The target is the plasmid maintenance system killer protein from endosymbiont GvMRE of Glomus versiforme.

Target sequence: MTAKKLFKDKDTEKVWNRIFVKKWSPSLQKKAWEEMTTLFAFAANLNQLKTIFGTDLEKLKGRRQGQHSIRVNDQFRLCFIWETGKVYQVELVDYHKERK

Starting nanobody, numbered sequentially: QVQLVETGGGLVQTGGSLRLSCKASGRIDDIIFTGWFRQAPGKERDFVAKITHSSGSPTYADSVKGRFTISRDNASNMVYLLMNNLKPEDTAVYYCAAARRPDQRQPPRQAAVYWGQGTQVTVSS

Every structure and binding effect described here is a computational prediction rather than a measurement.

## Variant 1

Problem: Suppose the binder's CDR1 takes isoleucine 32 to leucine and phenylalanine 33 to methionine. Is that a predicted upgrade?

Solution: No, more of a wash. Leu32 keeps the contact with target Thr37 and adds Trp33, while Met33 retains target Thr38 and Phe42 but loses Ala41. Both positions stay hydrophobic, and the changes may offset each other. The starting design remains the baseline.

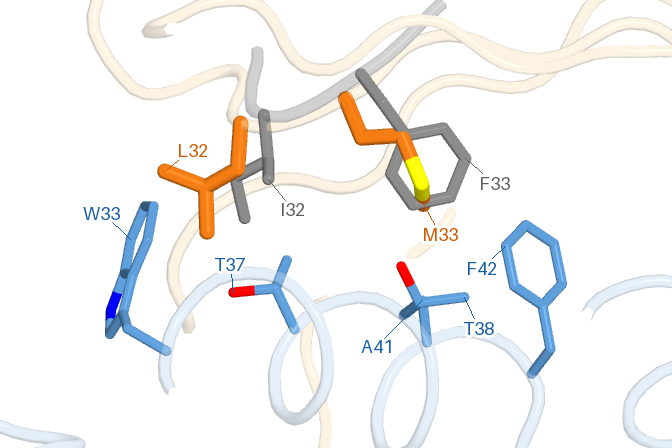
Positions 32 and 33 as leucine and methionine (old side chains gray, new orange), with target Trp33, Thr37, Thr38, Ala41 and Phe42 in blue. Only one of the repeated predictions is pictured each time, with dashes for its possible hydrogen bonds; the discussion ignores those that don't recur across predictions.

## Variant 2

Problem: Would proline 102 to valine and valine 113 to tyrosine, both in CDR3, change predicted binding?

Solution: Yes, it becomes far weaker. Pro102 rests against target Trp16 and Val113 grazes target Ala41, but the variant cannot be placed reliably, so no new contacts explain the loss. Reduced loop rigidity or added bulk could be responsible.

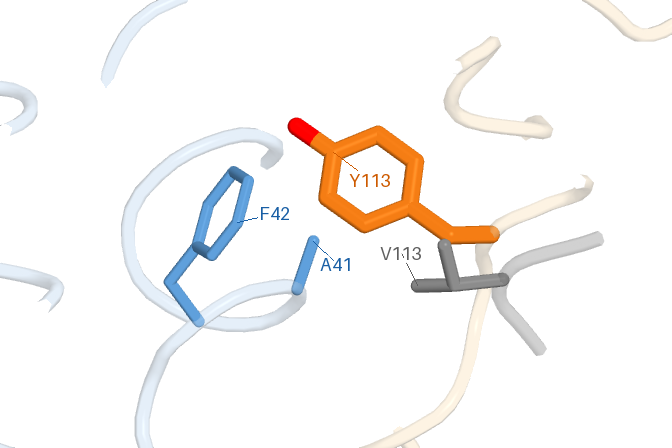
Valine 113 to tyrosine, with target Ala41 and Phe42.

## Variant 3

Problem: Would you expect arginine 101 to tyrosine and proline 108 to alanine, in CDR3, to loosen the binder's hold?

Solution: Yes, the predicted hold loosens. Arg101 only brushes target Arg18, as Pro108 does target Leu6 and Phe40. The variant's pose is too uncertain to show why replacing them hurts.

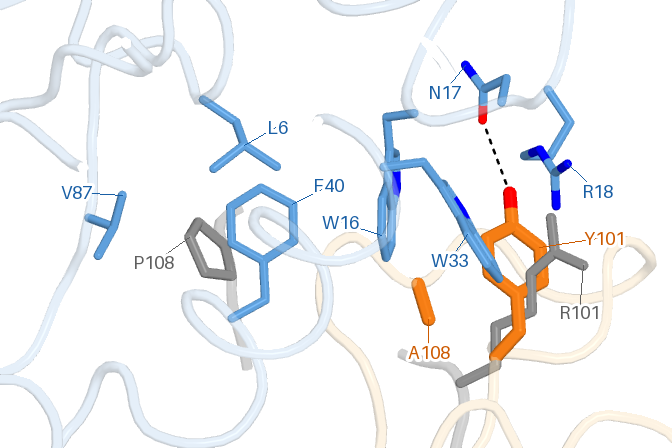
Arginine 101 to tyrosine and proline 108 to alanine, with target Leu6, Arg18 and Phe40.

## Variant 4

Problem: Is serine 54 to histidine (CDR2) with glutamine 104 to histidine (CDR3) a predicted gain or loss?

Solution: Seemingly neither. Position 54 trades a hydrogen bond to target Glu34 for packing against target Lys30, and position 104 loses a faint contact with target Asn17. The baseline stands.

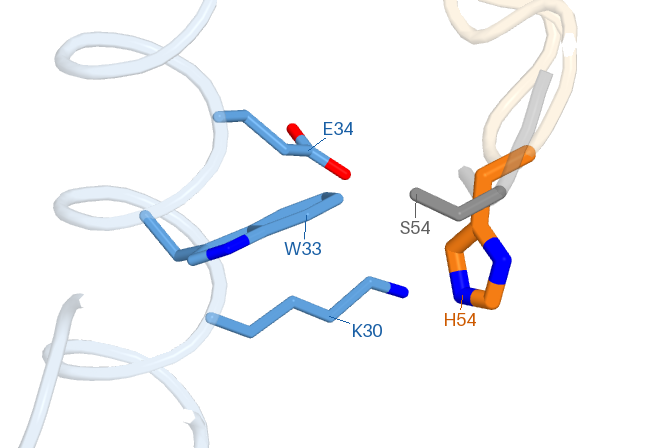
Serine 54 to histidine, with target Lys30, Trp33 and Glu34.

## Variant 5

Problem: Suppose CDR2 takes threonine 52 to phenylalanine and threonine 59 to lysine. Is that a predicted upgrade?

Solution: Yes, an upgrade, and the new baseline. Phe52 lies against target Glu34, as the threonine does. Where Thr59 just reaches target Ile52, Lys59 leans on target Phe53 and forms a salt bridge with Asp56. Lysine's long hydrocarbon stem and positive tip suit those neighbors, though the two substitutions are not tested separately.

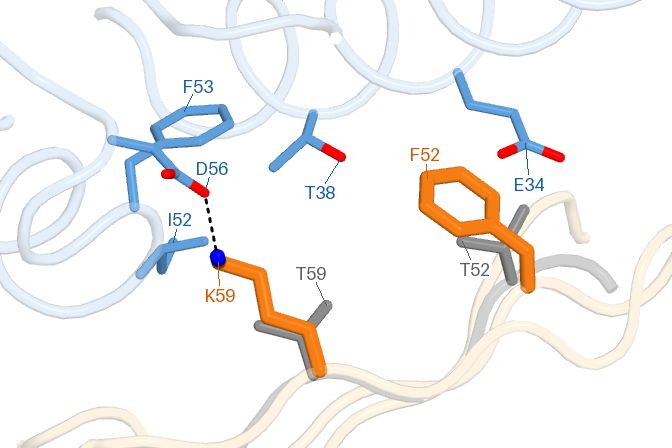
Threonine 52 to phenylalanine and threonine 59 to lysine, with target Glu34, Phe53 and Asp56.

## Variant 6

Problem: Would phenylalanine 33 to asparagine (CDR1) and alanine 112 to threonine (CDR3) change predicted binding?

Solution: Yes, it weakens. Phe33 covers target Thr37, Thr38 and Phe42, whereas Asn33 only skims the threonines. Binder Pro108 also loses target Phe40, and position 112 makes no lasting contact either way. A small polar side chain probably covers this patch poorly.

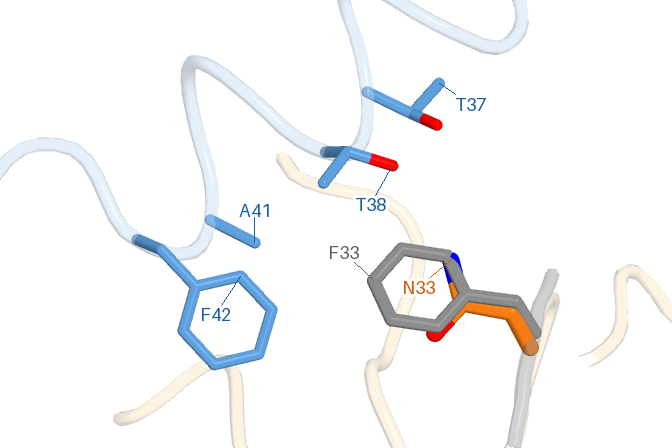
Phenylalanine 33 to asparagine, with target Thr37, Thr38 and Phe42.

## Variant 7

Problem: Would you expect isoleucine 32 to valine (CDR1) and alanine 111 to valine (CDR3) to loosen the hold?

Solution: No, the predicted hold tightens greatly, making this the baseline. Val32 preserves contacts with target Trp33 and Thr37. Ala111 grazes target Ala41, but Val111 nestles against Thr37, Phe40 and Ala41, plausibly filling a hydrophobic gap. Binder Arg101 also gains a hydrogen bond to the backbone of target Trp16, while binder Pro102 loses that residue. The gain belongs to the pair.

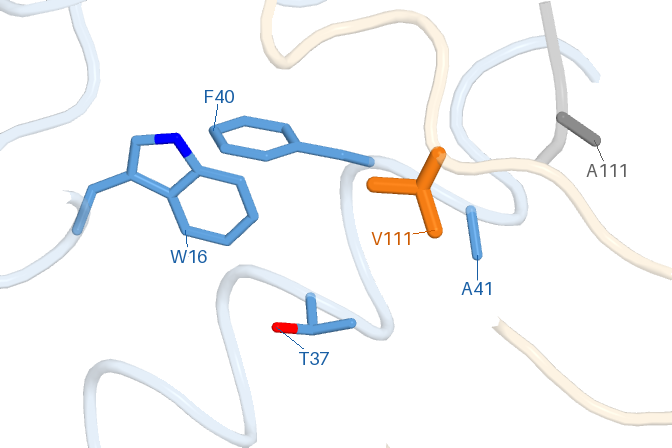
Alanine 111 to valine, with the old binder laid onto the new pose, beside target Thr37, Phe40 and Ala41.

## Variant 8

Problem: Is phenylalanine 33 to asparagine (CDR1) with alanine 99 to tryptophan (CDR3) a predicted gain or loss?

Solution: Seemingly a loss. Trp99 replaces a light touch on target Ala41 and takes over Phe33's patch of target Thr37, Thr38, Ala41 and Phe42. Both new residues hydrogen-bond to Thr38, and binder Ser54 and Pro102 regain target Glu34 and Trp16. Even so, these contacts apparently cannot replace the original ring.

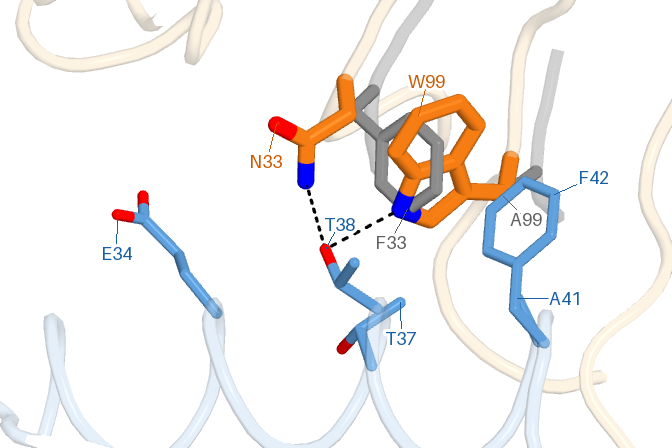
Phenylalanine 33 to asparagine and alanine 99 to tryptophan, with target Thr37, Thr38, Ala41 and Phe42.

## Variant 9

Problem: Suppose CDR3 takes arginine 101 to leucine and arginine 109 to proline. Is that a predicted upgrade?

Solution: Yes, and it becomes the baseline. Leu101 gives up the hydrogen bond to target Trp16 and settles against target Trp33. Arg109 only brushes target Leu6, whereas Pro109 fits against Leu6, Trp16 and Phe40. Binder Lys50 gains a hydrogen bond to target Thr38. This oily surface probably prefers compact nonpolar side chains.

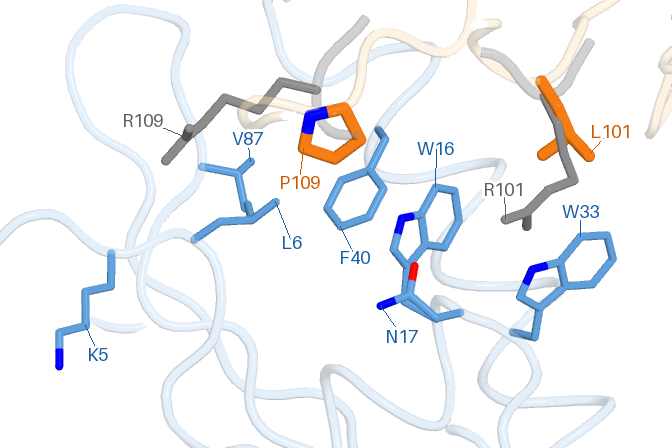
Arginine 101 to leucine and arginine 109 to proline, with target Leu6, Trp16, Trp33 and Phe40.

## Variant 10

Problem: Would alanine 99 to valine and alanine 112 to glutamate, in CDR3, change predicted binding?

Solution: Yes, it weakens. Val99 presses against target Ala41 and Phe42, while position 112 stays uninvolved. Despite a new backbone hydrogen bond between binder Arg45 and target Gln48, binder Val32, Phe33 and Val111 lose target Thr37, Ala41 and Phe40, respectively. Valine may crowd its neighbors.

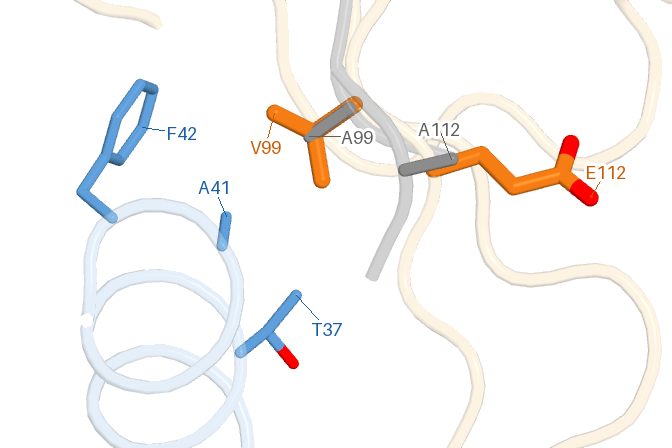
Alanine 99 to valine and alanine 112 to glutamate, with target Thr37, Ala41 and Phe42.

## Variant 11

Problem: Would you expect aspartate 29 to serine (CDR1) and histidine 53 to valine (CDR2) to loosen the hold?

Solution: No, the predicted hold is essentially unchanged. Neither position engages the target before or after, although binder Ser55 gains a backbone hydrogen bond with target Glu34. The baseline stays.

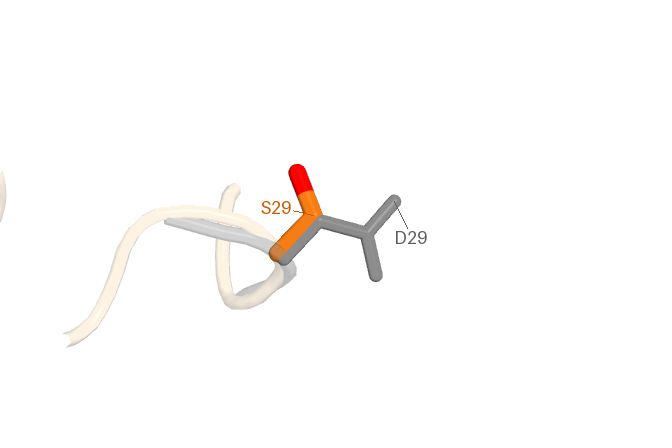
Aspartate 29 to serine, with no target residue close enough to draw.

## Variant 12

Problem: Is aspartate 29 to serine (CDR1) with aspartate 103 to proline (CDR3) a predicted gain or loss?

Solution: Seemingly a wash, and not carried forward. Neither the aspartates nor their replacements make lasting target contact, which may be why removing the charges matters little.

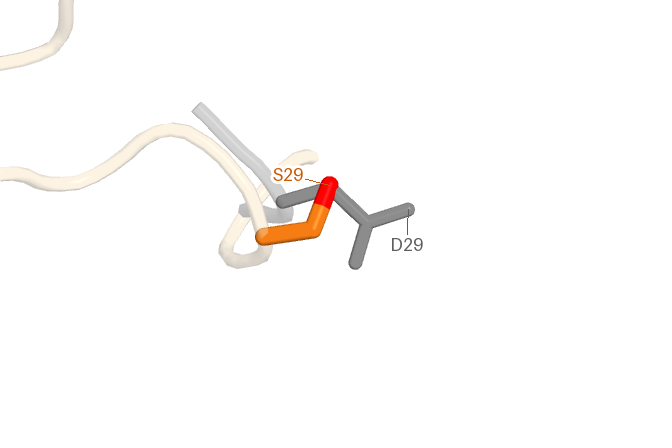
Aspartate 29 to serine, with no target residue in range.

## Variant 13

Problem: Suppose someone swaps in isoleucine 28 to threonine (CDR1) and glutamine 106 to tyrosine (CDR3). Is that a predicted upgrade?

Solution: No, another wash. Both positions remain out of steady contact. The hydrogen bond between binder Arg45 and target Gln48 appears without evident benefit, and the baseline holds.

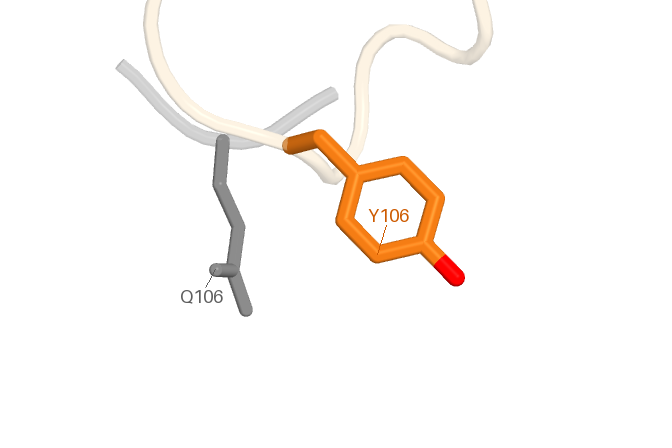
Glutamine 106 to tyrosine, with no target residue near enough to show.

## Variant 14

Problem: Would alanine 99 to valine and glutamine 104 to alanine, in CDR3, change predicted binding?

Solution: Yes, it weakens. Val99 again meets target Ala41 and Phe42, while binder Phe33 loses Ala41 and binder Lys50 stops packing against target Thr38. Position 104 makes no steady contact either way, so suspicion falls on valine.

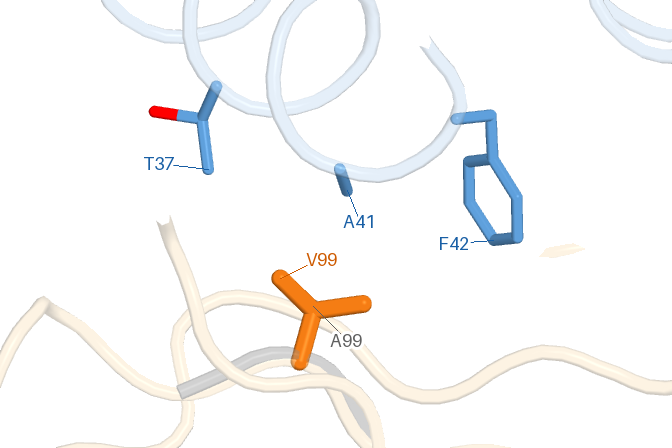
Alanine 99 to valine, with target Thr37, Ala41 and Phe42.

## Variant 15

Problem: Would you expect serine 54 to glycine (CDR2) and alanine 99 to valine (CDR3) to loosen the hold?

Solution: Yes, the predicted hold loosens. Ser54 skims target Lys30, Trp33 and Glu34, and glycine keeps only Lys30. Val99 contacts target Ala41 and Phe42, and binder Phe33 again loses Ala41, suggesting competition for that spot.

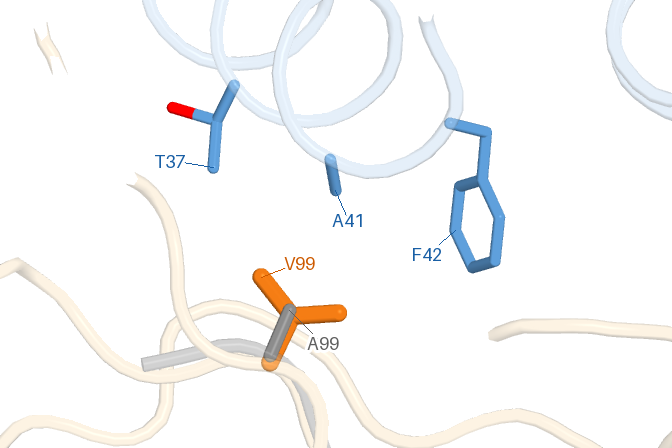
Alanine 99 to valine, beside target Ala41 and Phe42.

## Variant 16

Problem: Is threonine 34 to asparagine (CDR1) with alanine 99 to valine (CDR3) a predicted gain or loss?

Solution: Seemingly a loss. Binder position 34 stays uninvolved, and Val99 presses on target Ala41. Binder Arg45 and Trp115 pick up target Gln48 and Phe42, but binder Val32 loses target Thr37, Phe33 loses Ala41, and Lys50 loses its hydrogen bond to Thr38. Valine is never tested alone, yet it fares worse with every partner.

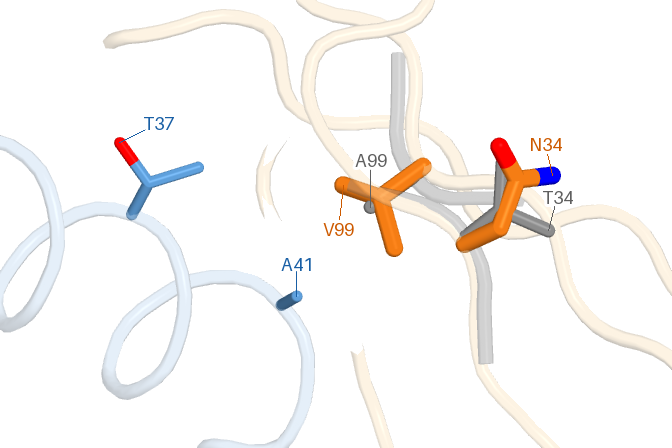
Threonine 34 to asparagine and alanine 99 to valine, with target Thr37 and Ala41.

## Variant 17

Problem: Suppose the binder takes lysine 59 to isoleucine (CDR2) and valine 113 to tryptophan (CDR3). Is that a predicted upgrade?

Solution: No, a downgrade. Ile59 touches target Ile52 but forfeits Phe53 and the Asp56 salt bridge. Trp113 meets the same target Ala41 and Phe42 as valine, while binder Phe33 loses target Thr37 and Thr38, and binder Phe37 loses target Ile52. Lost charge pairing, added bulk or both may be responsible.

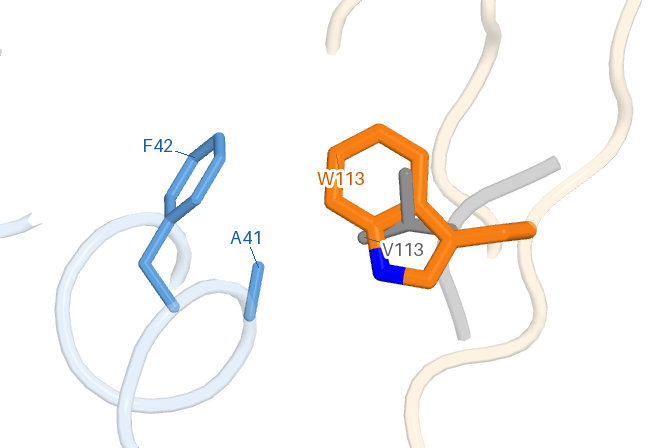
Valine 113 to tryptophan, with target Ala41 and Phe42.

## What the predictions favor

Variant 9, which also carries the substitutions of variants 5 and 7, is the best overall. It has a confidently modelled interface and far better predicted binding than the start.

Final sequence: QVQLVETGGGLVQTGGSLRLSCKASGRIDDIVFTGWFRQAPGKERDFVAKIFHSSGSPKYADSVKGRFTISRDNASNMVYLLMNNLKPEDTAVYYCAAARLPDQRQPPPQVAVYWGQGTQVTVSS

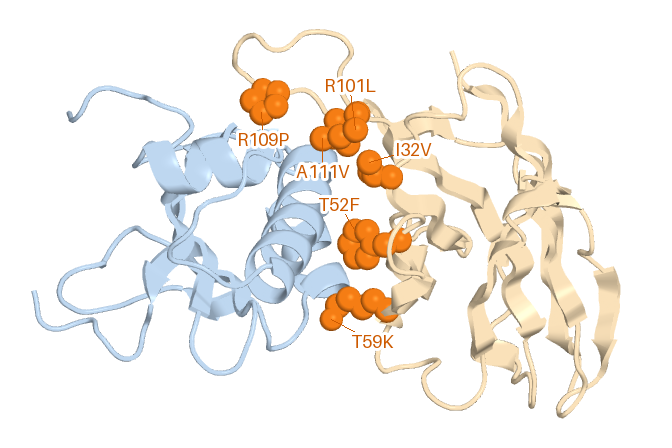
The final complex, with the target pale blue, the binder pale orange and the changed side chains as orange spheres.

The predictions favor close hydrophobic coverage of the target from Trp33 to Phe42 and around Leu6 and Trp16. The binder supplies this through compact nonpolar Val32, Leu101, Pro109, Val111 and Val113, and a large nonpolar residue at 33, where methionine appears tolerated in place of phenylalanine. Framework Phe37 and Phe47 cover target Ile52, and binder Phe52 rests against target Glu34.

Polar contacts complete the modelled interface: binder Lys59 pairs with target Asp56, while binder Lys50 and Ser55 hydrogen-bond to target Thr38 and Glu34.

Although the substitutions all come in pairs, the predictions argue against asparagine at binder position 33, enlarging Ala99, bulky aromatics at 113 and removing the positive charge at 59. Changes at binder positions 28, 29, 53, 103 and 106, which lack steady target contact, offer little.